Designing a minibinder against a bacterial acyl dehydratase

How can a small helical protein cover a surface where oily and aromatic side chains lie next to charged ones? The site on this bacterial acyl dehydratase poses that problem: burying nonpolar groups pays, but taking water away from a charge is costly unless a new partner replaces it.

The target sequence is: MTTATANREFRTGDALPGFTRSCDEIQLFLYNAVLYNAHRIHFDYPYATEVEGYPGLVVAGPLLGDWLHQCVEEWLDGDGDLERISYSNRGAAYVGDALHVGGEVTAVDEAAGTAALTLWVRNDAGDTLVPGEATVRLGAGGAP

The starting minibinder, 64 residues long, is: MKKENFDKIIKELESSGSPAYDVYKQVENVESYEEFLEVISGMGDNDAKLAFMFWYTKERVDKY

All structures and outcomes here come from computational prediction, and none has been tested in the laboratory. The binder meets the target mainly through its first and fourth helices. Every substitution is made in the binder, and each mutant is compared with the parent, the best design up to that point.

1. What follows from changing methionine 1 to glutamine, phenylalanine 52 to isoleucine and tyrosine 56 to arginine? The mutant is predicted to bind far worse. In the parent, Met1 lies against target Glu25 and Phe29, both fourth-helix rings touch target Phe43, and Tyr56 hydrogen-bonds to target Asp44. The mutant has no reliably placed complex. Losing the aromatic contacts is a plausible cause, but the substitutions cannot be separated.

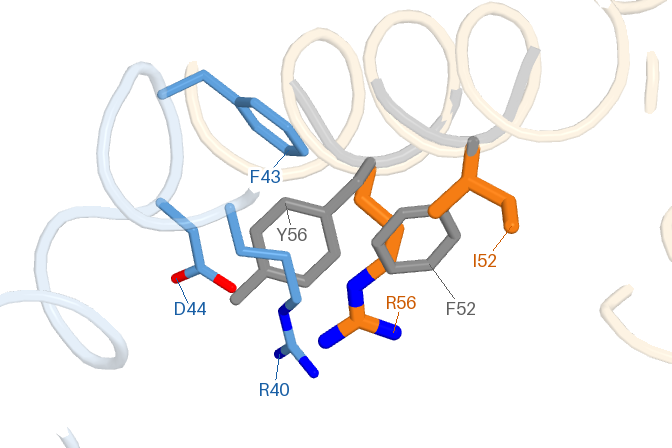
Tyrosine 56 to arginine and phenylalanine 52 to isoleucine are overlaid on the parent's pose, with old side chains gray, new ones orange, and target Arg40, Phe43 and Asp44 blue. Dashes in these pictures mark polar contacts in a single prediction; the description keeps to bonds found in a majority of the models.

2. How does the binder fare with methionine 1 to arginine and leucine 13 to tyrosine? Computed binding goes down sharply, and the docking becomes uncertain. Leu13, in the first helix, normally rests on target Leu30 and Ala33. A larger, hydroxyl-bearing ring may fit poorly there, although the new charge at position 1 could also be responsible.

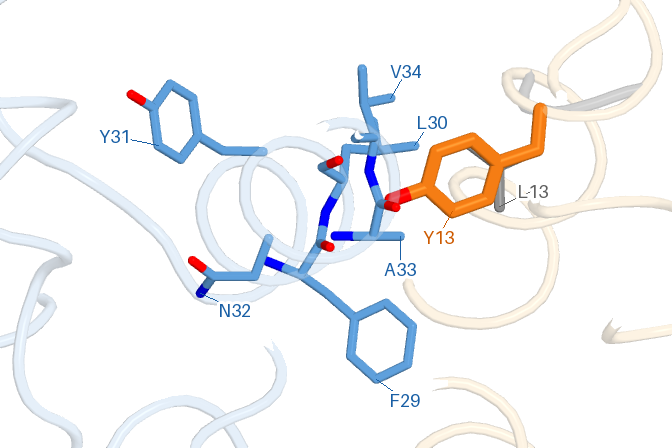
Leucine 13 to tyrosine is superimposed on the parent's pose beside target residues Phe29 through Val34.

3. What do asparagine 5 to glutamate and isoleucine 9 to leucine do in the first helix? The modelled interaction gets weaker. Glu5 still touches target Ile26, while Leu9 lets go of it and keeps target Phe29 and Leu30. Binder Met1 and Phe6 pick up Ile26 and Phe29 respectively, but binder Glu12 loses Leu30. This mixed exchange offers no clear explanation.

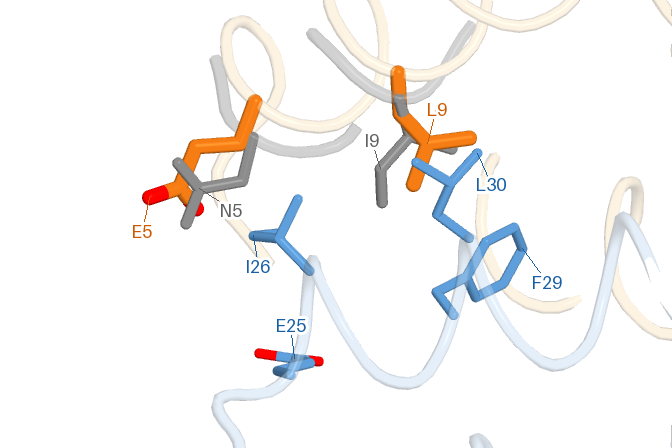
Isoleucine 9 to leucine and asparagine 5 to glutamate appear with target Glu25, Ile26, Phe29 and Leu30.

4. What is the effect of asparagine 5 to aspartate, valine 61 to alanine and tyrosine 64 to phenylalanine? The combination is predicted to boost binding and becomes the parent. Asp5 stays on target Ile26, position 61 has no lasting target contact before or after, and terminal Phe64 gives up the contact with target Pro46. Binder Phe6 gains target Phe29, but it does so in the weaker mutant 3 too, so the contacts leave the gain unexplained.

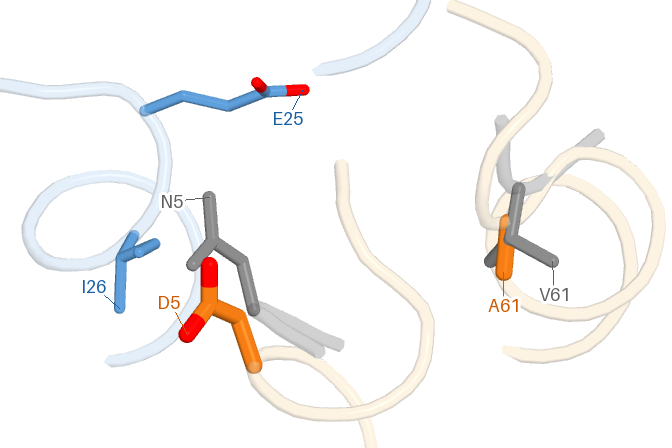
Asparagine 5 to aspartate and valine 61 to alanine are shown with target Glu25 and Ile26.

5. How does the fourth helix respond to aspartate 47 to glutamine, leucine 50 to methionine and phenylalanine 52 to lysine? The set is predicted to be severely damaging, and no dependable complex emerges. In the parent, Asp47 grazes target Tyr36, Leu50 covers target Ala33, Tyr36 and Ala38, and Phe52 meets target Arg40 and Phe43. Lysine is a suspect, since it removes a ring and brings positive charge near that arginine.

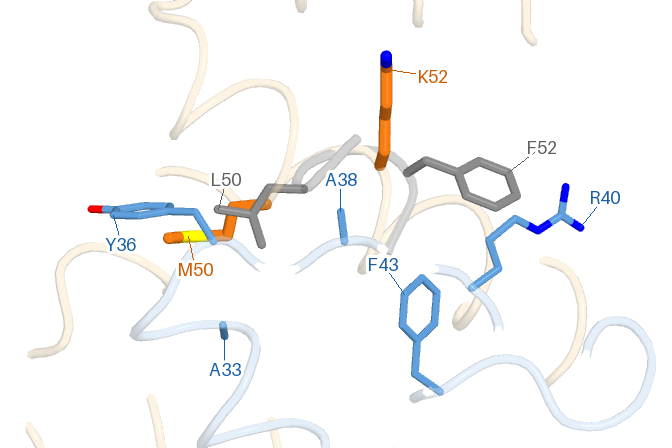
Leucine 50 to methionine and phenylalanine 52 to lysine are drawn with target Ala33, Tyr36, Ala38, Arg40 and Phe43.

6. What comes of glutamate 12 to tyrosine, phenylalanine 54 to arginine and phenylalanine 64 to serine? Predicted binding falls steeply, and the binder's position is unresolved. The parent's Glu12 touches target Leu30, its Phe54 sits against target Phe29 and Ala33, and its Phe64 has no regular partner. Arginine at 54 would face a nonpolar patch with little to offset its charge, which may account for the loss.

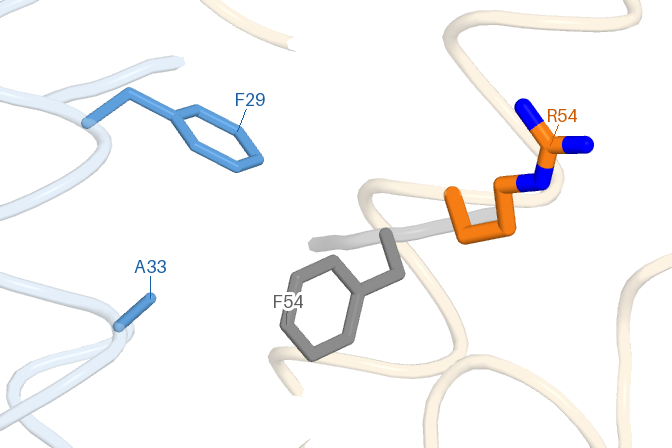
Phenylalanine 54 to arginine is laid onto the parent's pose near target Phe29 and Ala33.

7. What happens with methionine 1 to phenylalanine and methionine 53 to isoleucine? The modelled interaction gets much weaker, with no trustworthy bound arrangement. The parent's Met53 reaches from the fourth helix among target Phe29, Ala33, Ala38 and Phe43. Isoleucine is also nonpolar, but it is shorter and branches near the backbone, so it may not fill the same space. The ring at position 1 may contribute too.

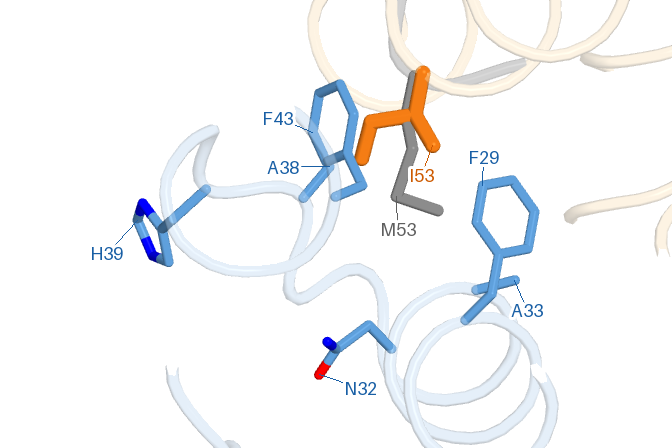
Methionine 53 to isoleucine is overlaid on the parent's pose among target Phe29, Asn32, Ala33, Ala38, His39 and Phe43.

8. Where do isoleucine 9 to valine and alanine 20 to methionine lead? This mutant is predicted to bind much worse. Val9 retains target Ile26, Phe29 and Leu30. In the second helix, Ala20 only brushes target Ala33 and Tyr36, whereas Met20 presses on Ala33 and Val34. The fourth helix gains contacts, but binder Phe6, Glu12 and Leu13 lose target Phe29, Leu30 and Ala33 respectively. Bulk at 20 may be propping the first helix away.

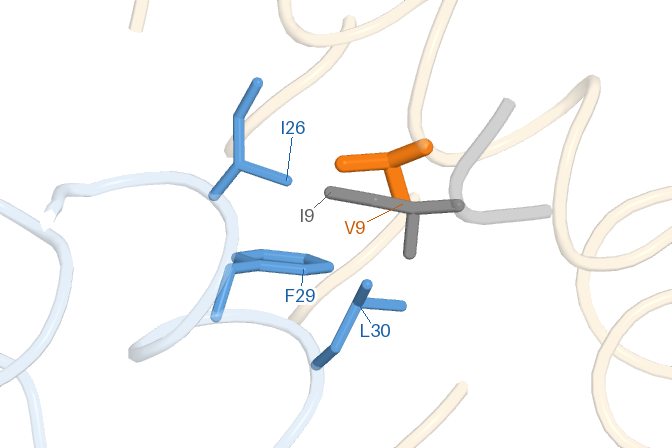
Isoleucine 9 to valine is shown against target Ile26, Phe29 and Leu30.

9. What if isoleucine 9 to valine is paired with phenylalanine 54 to leucine? Computed binding goes up, and both substitutions carry forward. Val9 keeps target Phe29 and Leu30 while releasing Ile26, and Leu54 keeps Phe29 while releasing target Ala33. Binder Met53 now also reaches target Asn32, so smaller nonpolar side chains may let the helices settle more comfortably. Since valine is acceptable here, Met20 becomes the likelier culprit in mutant 8.

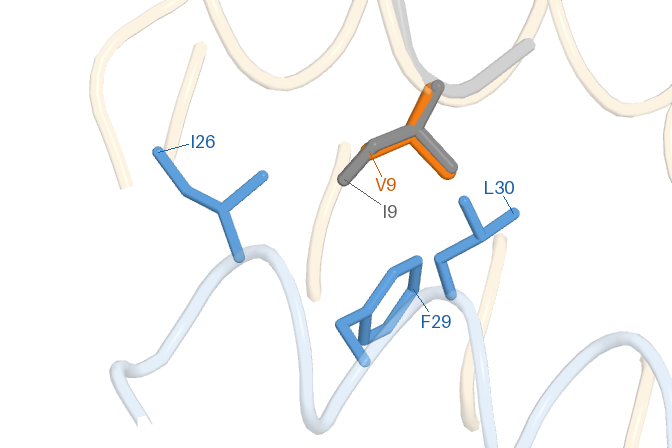
Target Ile26, Phe29 and Leu30 appear beside the substitution of isoleucine 9 to valine.

10. Do valine 9 to isoleucine and asparagine 46 to glutamate make a difference? Predicted binding is about level, so the parent stays. Ile9 trades target Leu30 for Ile26 while holding Phe29, and either residue at 46 merely skims target Tyr36. Position 9 seems to accept both branched side chains, which hints, without proving it, that Leu54 matters more in the preceding gain.

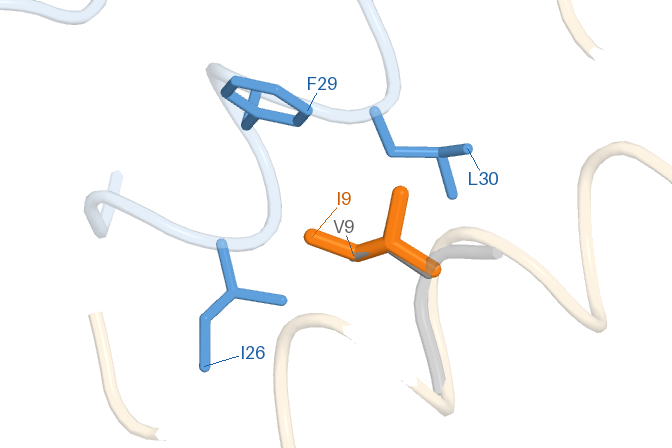
Valine 9 to isoleucine is drawn with target Ile26, Phe29 and Leu30.

11. How do glutamate 12 to aspartate and phenylalanine 52 to leucine work out? They are predicted to diminish binding greatly. Asp12 preserves the contact with target Leu30, but Leu52 no longer holds target Arg40 or Phe43. The contacts therefore point toward position 52, where a flat ring can probably lie against arginine and phenylalanine in a way that leucine cannot.

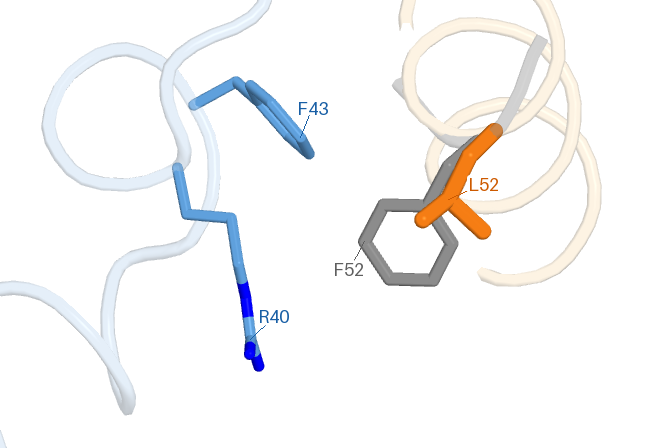
Phenylalanine 52 to leucine appears beside target Arg40 and Phe43.

12. What results from alanine 20 to valine with phenylalanine 52 to tyrosine? Computed binding goes down. Tyr52 keeps target Phe43 but loses Arg40, and Val20 leans on target Ala33 and Val34. Binder Met1 gains a backbone hydrogen bond to target Glu25 and cedes target Ile26 to binder Val9. As in mutant 8, binder Phe6 and Leu13 come off target Phe29 and Ala33. Either the hydroxyl or the larger residue at 20 could be at fault.

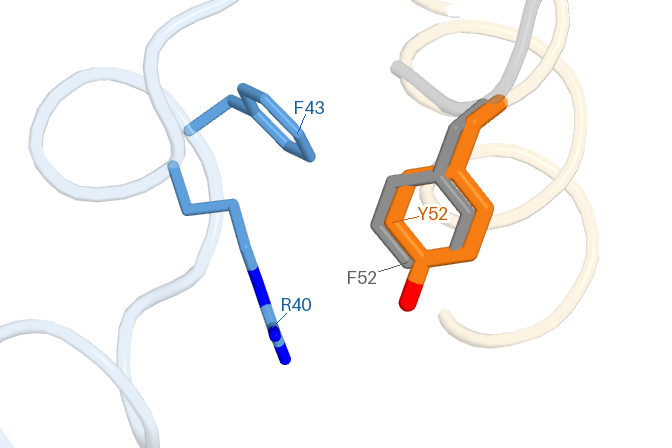
Phenylalanine 52 to tyrosine is shown with target Arg40 and Phe43.

13. What about alanine 20 to valine, methionine 53 to lysine and arginine 60 to asparagine? The modelled interaction becomes far weaker. Lys53 loses target Asn32 but remains among Phe29, Ala33, Ala38 and Phe43, where burying its charge is probably costly. Val20 bears on target Ala33 and Tyr36, and binder Phe6 and Leu13 again shed contacts. Position 60 loses its faint touch on target Pro46, which binder Phe64 now meets.

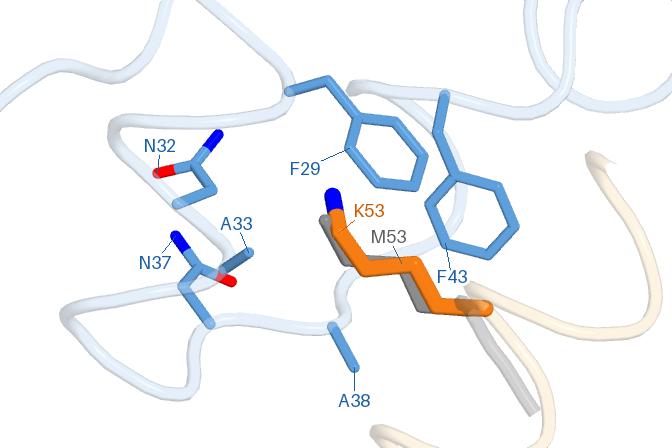
Methionine 53 to lysine is drawn among target Phe29, Asn32, Ala33, Asn37, Ala38 and Phe43.

14. How does the design take leucine 50 to tyrosine and arginine 60 to valine? It is predicted to bind far worse and cannot be docked with confidence. The parent's Leu50 nestles against target Ala33 and Tyr36, while its Arg60 hardly reaches target Pro46. A rigid ring crowding the space at 50 is a reasonable guess, though the lost arginine may also matter.

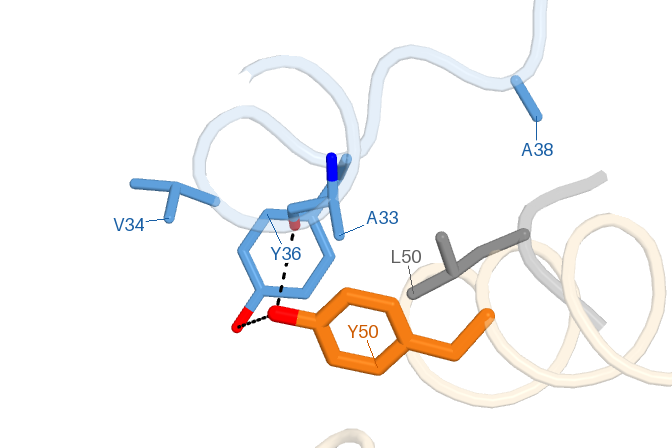
Leucine 50 to tyrosine appears with target Ala33, Val34, Tyr36 and Ala38.

15. What do isoleucine 40 to threonine and leucine 50 to methionine bring? The pair is predicted to be advantageous and makes the new parent. Position 40, in the third helix, has no sustained target contact either way, and Met50 meets target Ala33 and Tyr36 just as leucine does. Flexible methionine may fit that ring better, but the unchanged contacts cannot assign credit. The loss in mutant 5 now seems more likely to stem from its other substitutions.

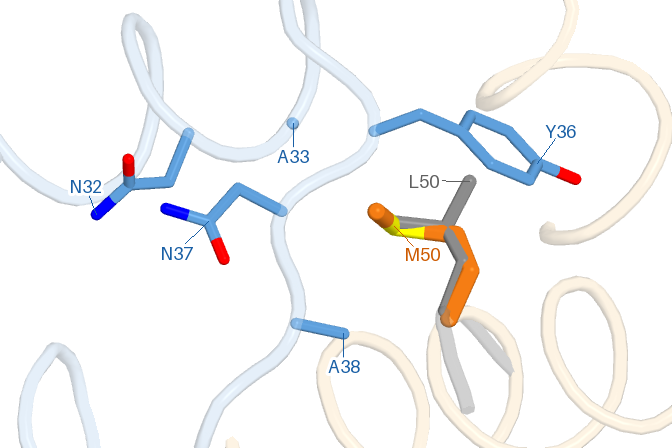
Leucine 50 to methionine is shown with target Asn32, Ala33, Tyr36, Asn37 and Ala38.

16. What is the consequence of methionine 53 to serine and tyrosine 56 to lysine? Computed binding drops a long way, leaving no convincing complex. Serine is probably too small to span target Phe29, Asn32, Ala33, Ala38 and Phe43 as Met53 does. Lysine could in principle pair with target Asp44, but like arginine in mutant 1, it lacks the ring that lets Tyr56 also cover Phe43.

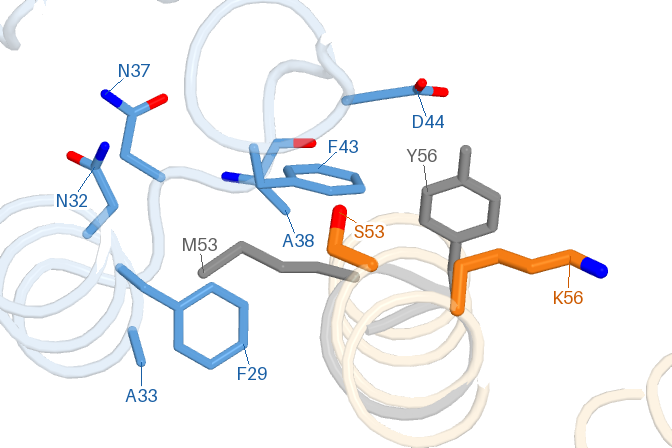
Methionine 53 to serine and tyrosine 56 to lysine are superimposed on the parent's pose near target Phe29, Ala33, Ala38, Phe43 and Asp44.

17. How do asparagine 46 to glutamate and phenylalanine 64 to tyrosine compare with the parent? The modelled interaction is essentially unchanged, and neither is kept. Glu46 touches target Tyr36 more lightly than Asn46 does, and neither ring at 64 engages the target steadily. Both positions appear peripheral.

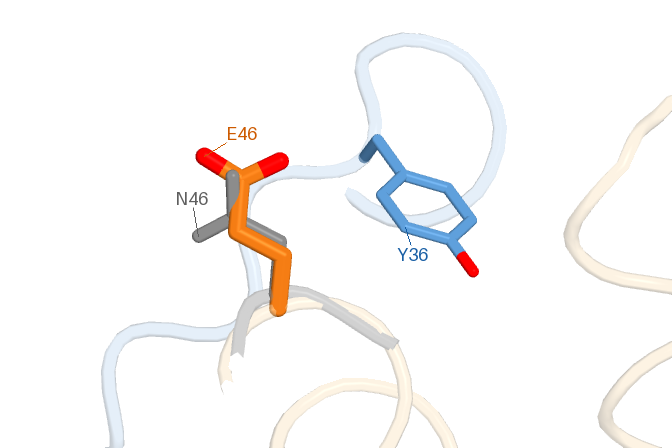
Asparagine 46 to glutamate is drawn next to target Tyr36.

18. What follows from glutamate 12 to arginine and threonine 57 to serine? They are predicted to be tolerated, with no clear gain, so the parent stands. Position 12 keeps target Leu30 despite the charge reversal, suggesting that the contact uses the side chain's carbon stem. Ser57 still meets target Phe29 without threonine's methyl group.

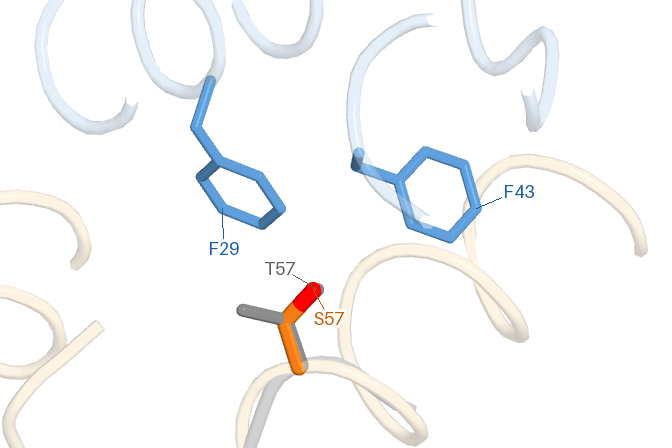
Threonine 57 to serine appears with target Phe29 and Phe43.

The best design overall is mutant 15, which has a confidently modelled interface and is predicted to bind far better than the start. It carries asparagine 5 to aspartate, isoleucine 9 to valine, isoleucine 40 to threonine, leucine 50 to methionine, phenylalanine 54 to leucine, valine 61 to alanine and tyrosine 64 to phenylalanine.

Its sequence is: MKKEDFDKVIKELESSGSPAYDVYKQVENVESYEEFLEVTSGMGDNDAKMAFMLWYTKERADKF

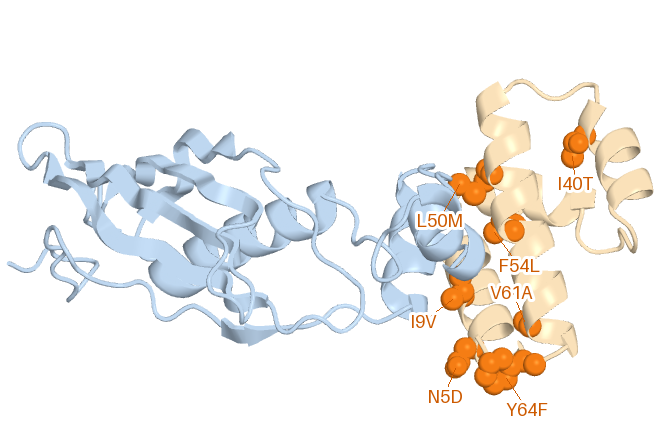
The whole final complex shows the target in pale blue and the binder in pale orange, with side chains that differ from the start as orange spheres.

The predictions favor a closely fitted nonpolar face over target Ile26, Phe29, Leu30, Ala33, Tyr36 and Phe43. On the binder's fourth helix, that means methionine at 53 in the middle of the site, methionine at 50 against Tyr36, and leucine at 54 against Phe29. It also means phenylalanine at 52 against target Arg40 and Phe43, and tyrosine at 56 to combine a ring contact with a hydrogen bond to target Asp44. Valine or isoleucine at binder position 9, leucine at 13 and a small alanine at 20 complete the face, with Met1, Asp5 and Phe6 along its edge. Binder positions 12, 46, 57 and 64 allow some variation.

Because the substitutions come in groups, the individual warnings are inferences. The predictions argue against positive charge at 52, 53, 54 or 56, against giving up the rings at 52 and 56, against shortening Met53, and against tyrosine at 13 or 50. They also favor keeping position 20 small, since larger side chains there repeatedly coincide with lost contacts along the binder's first helix.